# Reading a minibinder's interface with a fascin-like domain

The target is a fascin-like domain-containing protein from the bdelloid rotifers (Bdelloidea), and the sequence may represent just one domain. Its binding site is a patch of loops, which a 93-residue minibinder meets with a β-sheet.

Target sequence: MYDSYSNQDFDPSDQYYIKAFHGRYIAAHPDGLLVTDDDDIKHHDIQWRIIPCDNNRVALQIVKHQKYLSTEDHGTVRCFDDNVNNDSLWEMKQLENGKYAFRSCYGRWLNATGMTDDNPPETQPHLFANKEHHHQHAQFDVIPVKQ

Starting binder: DDLNDNGEYELLEFHYFPGKLEVTAIIDGDVYEFTIALMRNGSVKAVMVDAATGEEILKTILPVSKITKENAKEVAKEAIKQGIAALEARKAQ

All structures and outcomes here are computed rather than measured, so real binding may differ. Each round makes one change to the current lead, initially the starting binder.

## A binder loop and the first strand

Q: What does R40Y do in a loop of the binder?

A: Predicted affinity decreases sharply. R40 only grazes target D118, yet the tyrosine variant has no reliable placement. Losing a positive charge near an acidic residue may matter, but so faint a contact hardly explains the drop.

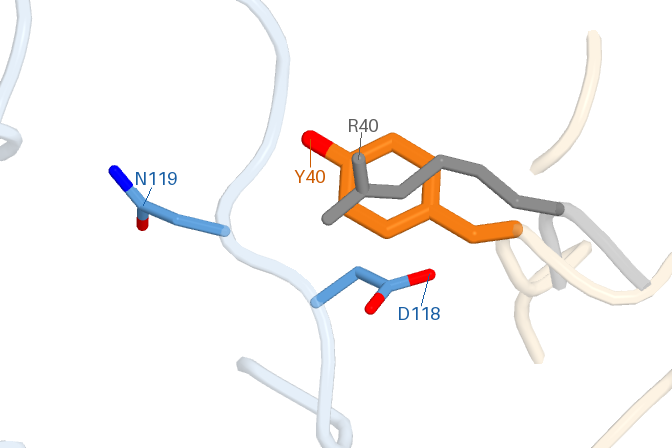
R40Y beside target D118 and N119, with the old side chain gray, the new one orange and target residues blue. Throughout, dashed lines are the polar contacts of just the one model drawn; the discussion ignores those that don't recur across predictions.

Q: How does E13Y fare on strand 1?

A: Predicted binding is far weaker. E13 rests against target K131 and E132 and hydrogen-bonds to the backbone of E132 and H133. Tyrosine probably cannot reproduce that carboxylate grip, and no convincing complex emerges.

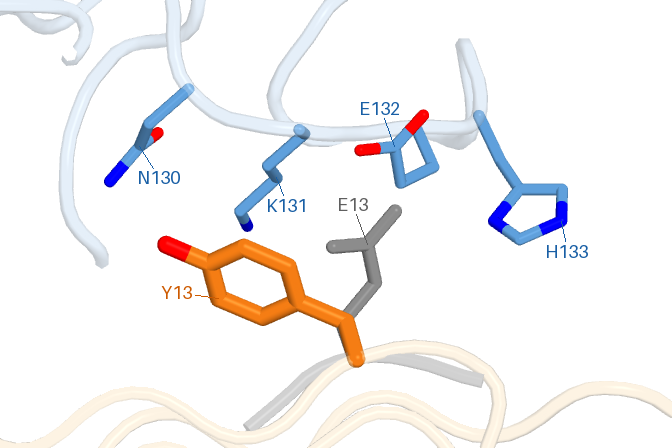
E13Y with target N130, K131, E132 and H133.

Q: What about H15N, further along the strand?

A: Predicted affinity decreases steeply. H15 hydrogen-bonds to target N130 and lies against N130 and K131. With asparagine the binder's position becomes uncertain, suggesting that polarity alone cannot replace the ring.

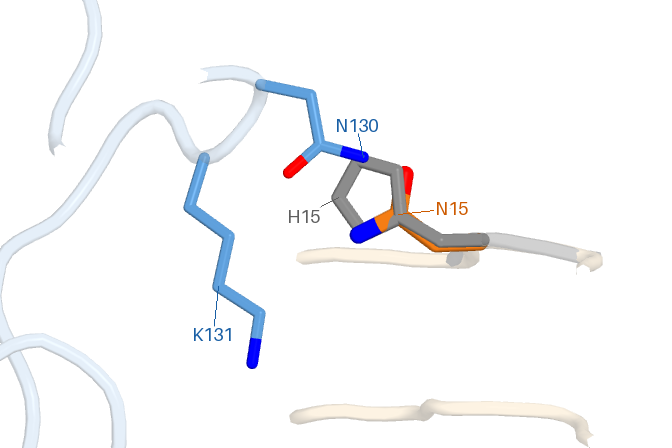
H15N near target N130 and K131.

Q: What follows from L12S on the same strand?

A: Predicted binding is weaker. Leucine packs against target H133, whereas serine hydrogen-bonds to it. Covering the histidine ring seems to be worth more than the new bond.

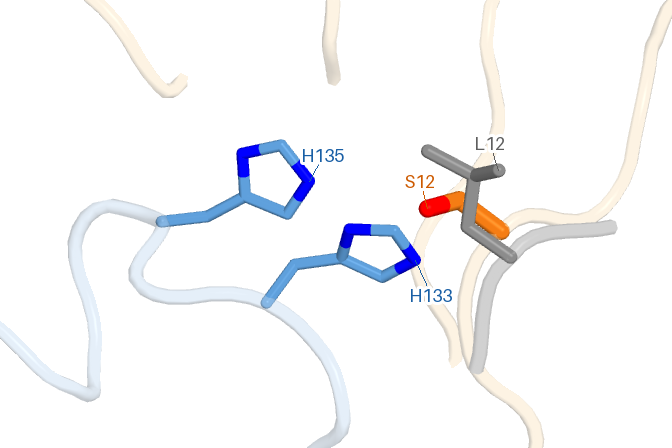
L12S alongside target H133 and H135.

## The middle of the sheet

Q: Does shortening a strand 3 side chain with E33D matter?

A: Predicted affinity decreases greatly. E33 forms a salt bridge with target K131, packs along H135, Q136 and H137, and hydrogen-bonds to the backbone of Q136 and H137. Aspartate keeps the charge but presumably lacks the reach, and the variant cannot be placed reliably.

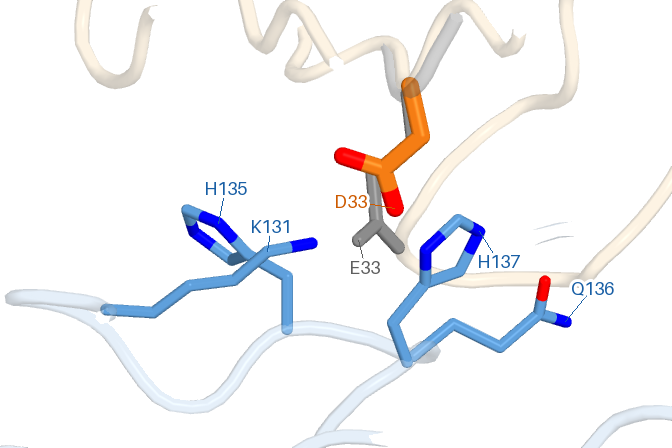
E33D with target K131, H135, Q136 and H137.

Q: What happens with T35Q, also on strand 3?

A: Predicted binding weakens. T35 sits against target G114 and T116, while glutamine touches K131 and hydrogen-bonds to H137, with the binder in a different pose. The longer side chain may not fit the original arrangement.

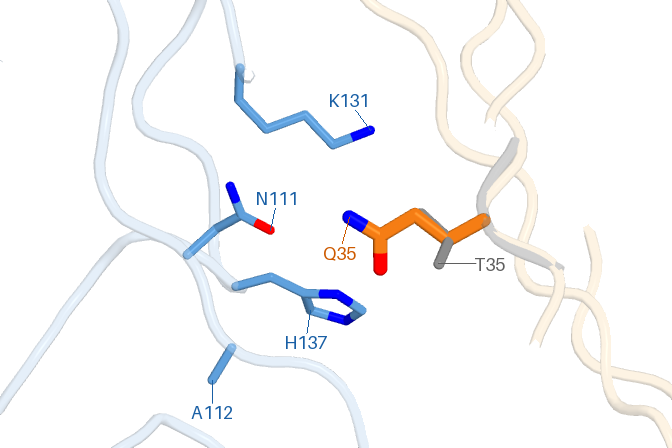
T35Q amid target N111, A112, K131 and H137.

Q: How does the hydrophobic change E33L turn out?

A: Predicted binding is much weaker, with no trustworthy pose. Leucine can supply neither the salt bridge to target K131 nor the hydrogen bonds to the target backbone, which likely explains the loss.

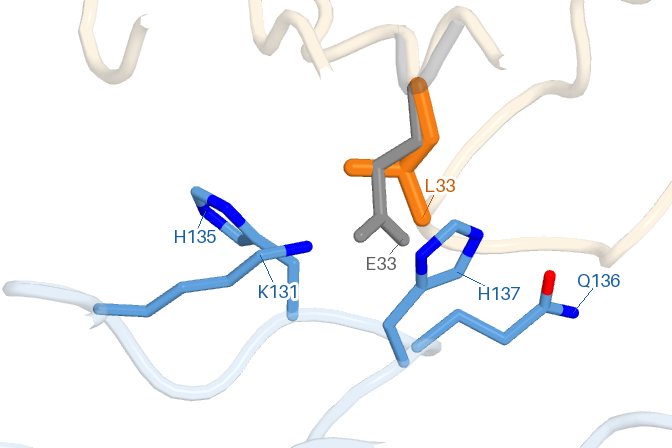
E33L facing target K131 and H135 through H137.

Q: And E33H, which puts a polar ring there?

A: Predicted affinity again decreases sharply, and the docking is uncertain. Histidine can form hydrogen bonds, but apparently lacks the shape and charge to link target K131 with the Q136 and H137 backbone.

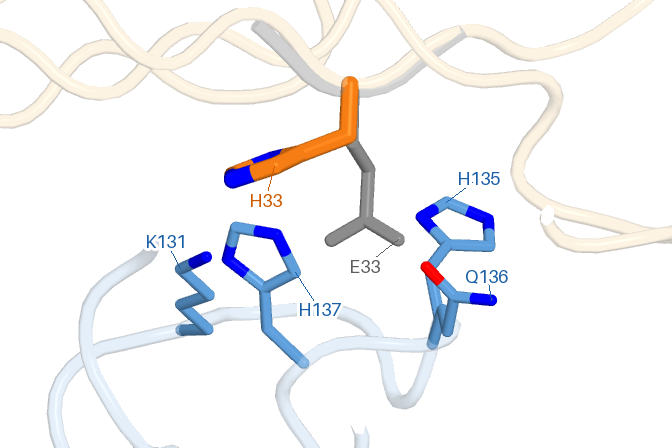
E33H beside target K131, H135, Q136 and H137.

Q: What does T24D do on strand 2?

A: Predicted affinity increases, and this variant becomes the current lead. T24 only brushes target H135, whereas aspartate forms a salt bridge with K131, the likely source of the gain. Binder E22, T35 and A51 gain hydrogen bonds, while H15 and K20 lose theirs.

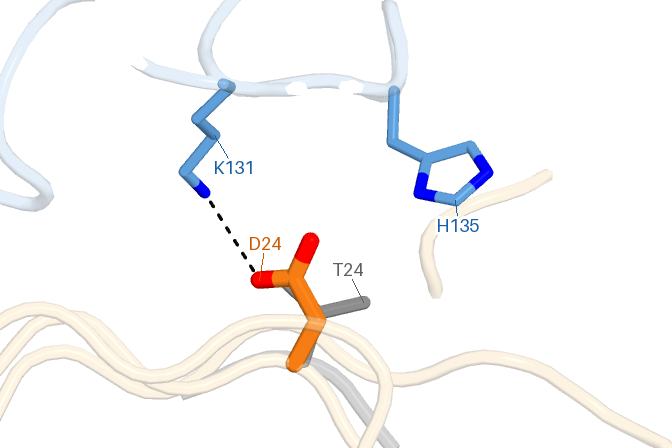
T24D with target K131 and H135.

## Around the target's histidine-rich loop

Q: With D24 in place, what comes of E13D on strand 1?

A: Predicted binding is far weaker. In the current lead, E13 hydrogen-bonds to the target H133 side chain as well as the E132 and H133 backbone. Aspartate yields no dependable pose, so length appears to matter even when charge is kept.

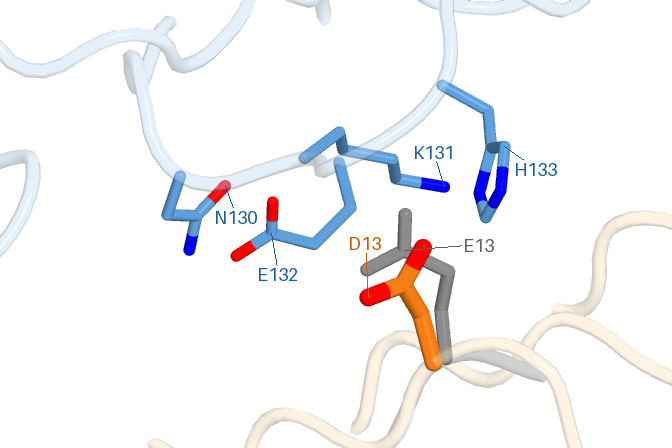
E13D next to target N130 through H133.

Q: How does A51L fare in a binder loop?

A: Predicted affinity decreases substantially. A51 nestles against target H135, and its backbone hydrogen-bonds to Q136. Leucine leaves the binding mode unresolved, perhaps because its bulk prevents that close approach.

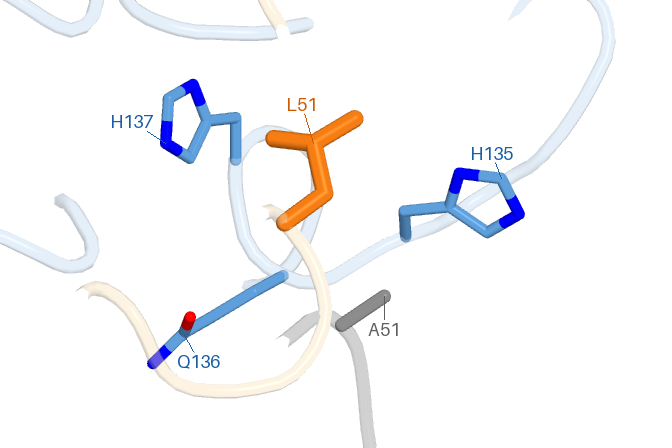
A51L near target H135, Q136 and H137.

Q: What if E33Q keeps the length but removes the charge?

A: Predicted binding is weaker. Glutamine retains the hydrogen bonds to the target Q136 and H137 backbone but loses the K131 salt bridge and some packing. This milder loss suggests that reach and charge both contribute, though binder D24, absent from the earlier rounds at this position, may cushion it.

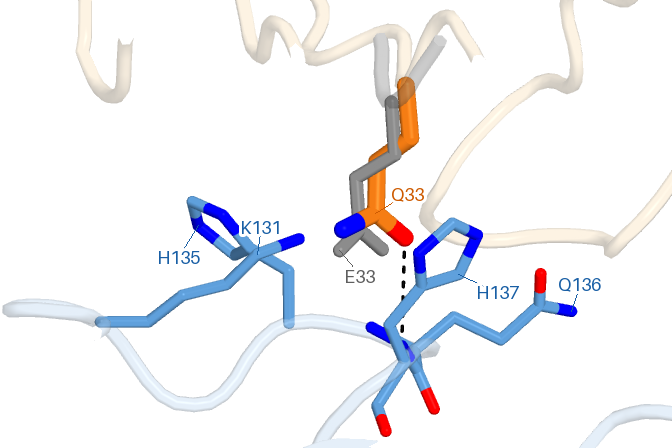
E33Q among target K131, H135, Q136 and H137.

Q: What is the effect of V49I on strand 4?

A: Predicted binding is stronger, and I49 joins D24 in the current lead. Valine scarcely reaches target Q136 and H137, while isoleucine packs against F21 and Q136, plausibly filling a small gap. Binder R40 also gains a salt bridge with target D118.

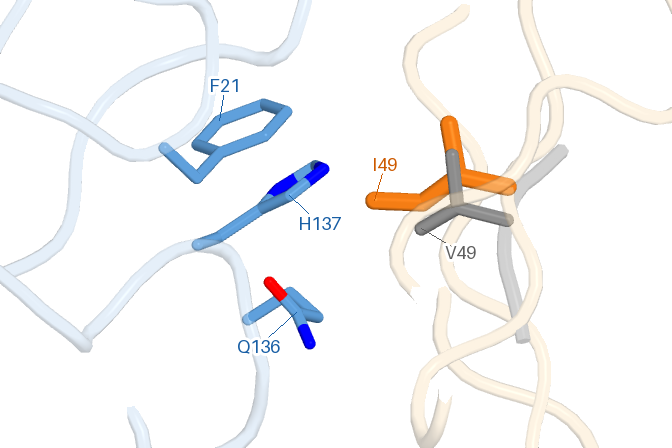
V49I with target F21, Q136 and H137.

Q: Back in the nearby loop, what does A51E do?

A: Predicted affinity decreases steeply. Alanine's fit against target H135 and its backbone bond to Q136 give way to an uncertain pose. Since leucine and glutamate both fare badly, size is the likelier problem than polarity.

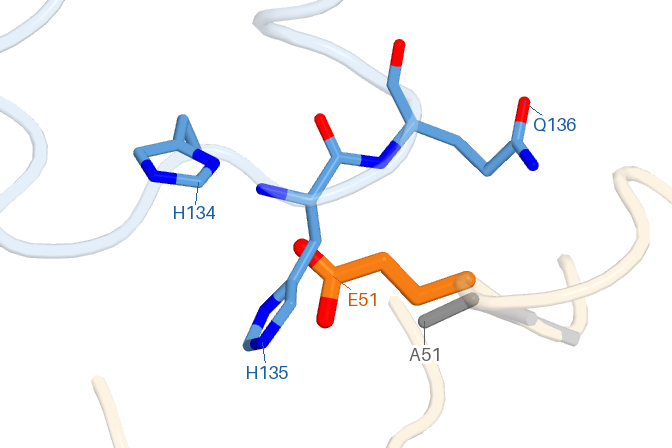
A51E beside target H134, H135 and Q136.

## Across the first two strands

Q: How does K20L on strand 2 play out?

A: Predicted affinity increases, and the change is carried forward. Lysine touches target T123 and hydrogen-bonds to the P125 backbone. Leucine instead lies against Q124 and F128, whose aromatic ring probably suits a nonpolar neighbor. Among other shifts, binder F17 gains packing with target P125.

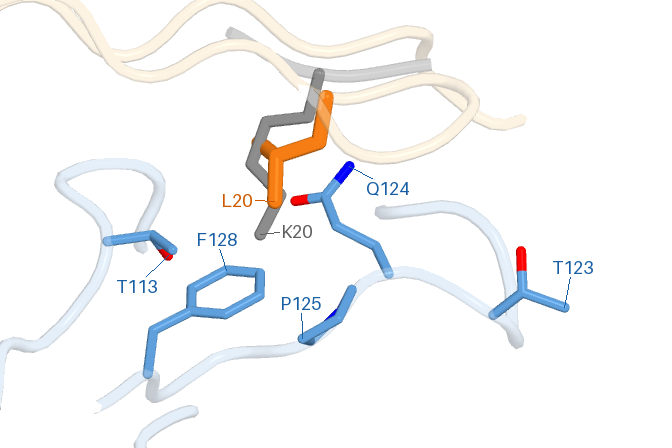
K20L amid target T113, T123, Q124, P125 and F128.

Q: What does lengthening an acid with D24E do?

A: Predicted affinity is essentially unchanged, so the current lead keeps D24. Glutamate preserves the salt bridge to target K131 and adds a hydrogen bond to H135, but binder E33 loses its own bridge to that lysine. The effects may cancel.

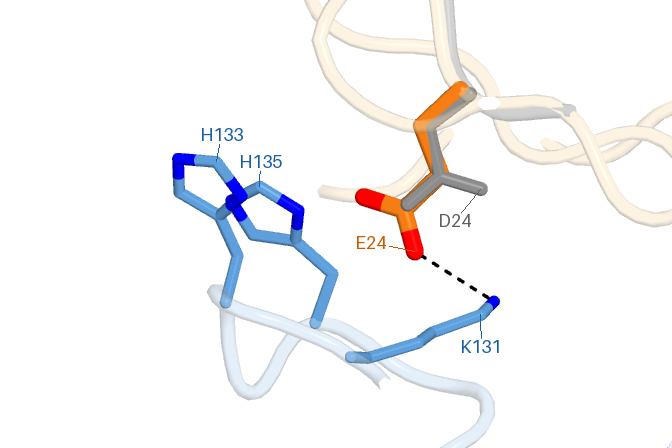
D24E with target K131, H133 and H135.

Q: What results from H15D on strand 1?

A: Predicted binding is much weaker. Histidine hydrogen-bonds to the backbone of target N130, and aspartate still touches and hydrogen-bonds to that residue, so local contacts explain little. Binder E33 loses its salt bridge to target K131, however. Together with H15N, this suggests that the ring helps seat the sheet.

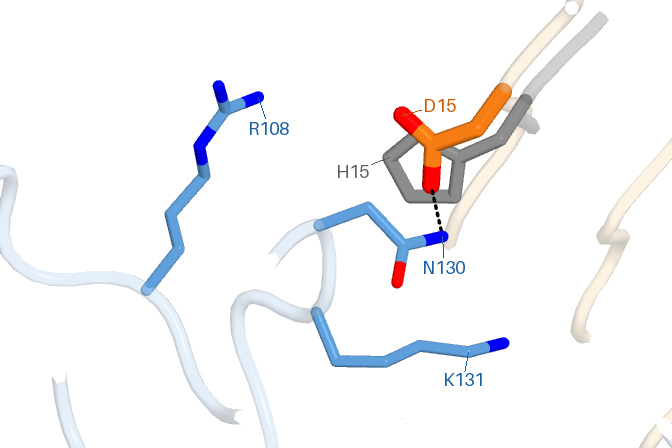
H15D near target R108, N130 and K131.

## The whole interface

The best design of the series carries K20L+T24D+V49I. Its predicted binding is far stronger than the starting binder's, and its interface is modelled with confidence.

Final binder: DDLNDNGEYELLEFHYFPGLLEVDAIIDGDVYEFTIALMRNGSVKAVMIDAATGEEILKTILPVSKITKENAKEVAKEAIKQGIAALEARKAQ

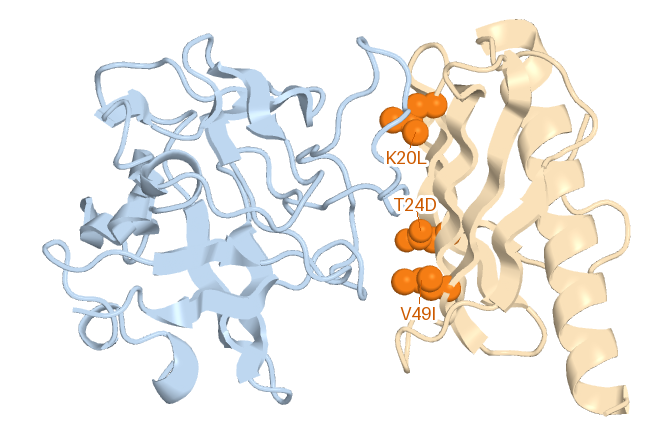
The final complex, with the target pale blue, the binder pale orange and the side chains from K20L+T24D+V49I as orange spheres.

The predictions favor acidic side chains around target K131 and the backbone that follows it. Binder positions 13 and 33 call for glutamate, apparently for its reach as well as its carboxylate. Position 24 accepts either aspartate or glutamate as a further partner for the lysine.

Around this polar center, they favor closely fitted packing: binder L12 against target H133, binder H15 against target N130, binder L20 against target F128, and binder I49 against target F21 and Q136. Binder A37, M39, K45 and V47 gather around target M115, though no round tests them. Arginine is preferred to tyrosine at binder position 40, where it ends up in a salt bridge with target E122.

The predictions argue against shortening or neutralizing binder E13 and E33, trading L12 or H15 for small polar residues, and putting longer side chains in place of T35 or A51.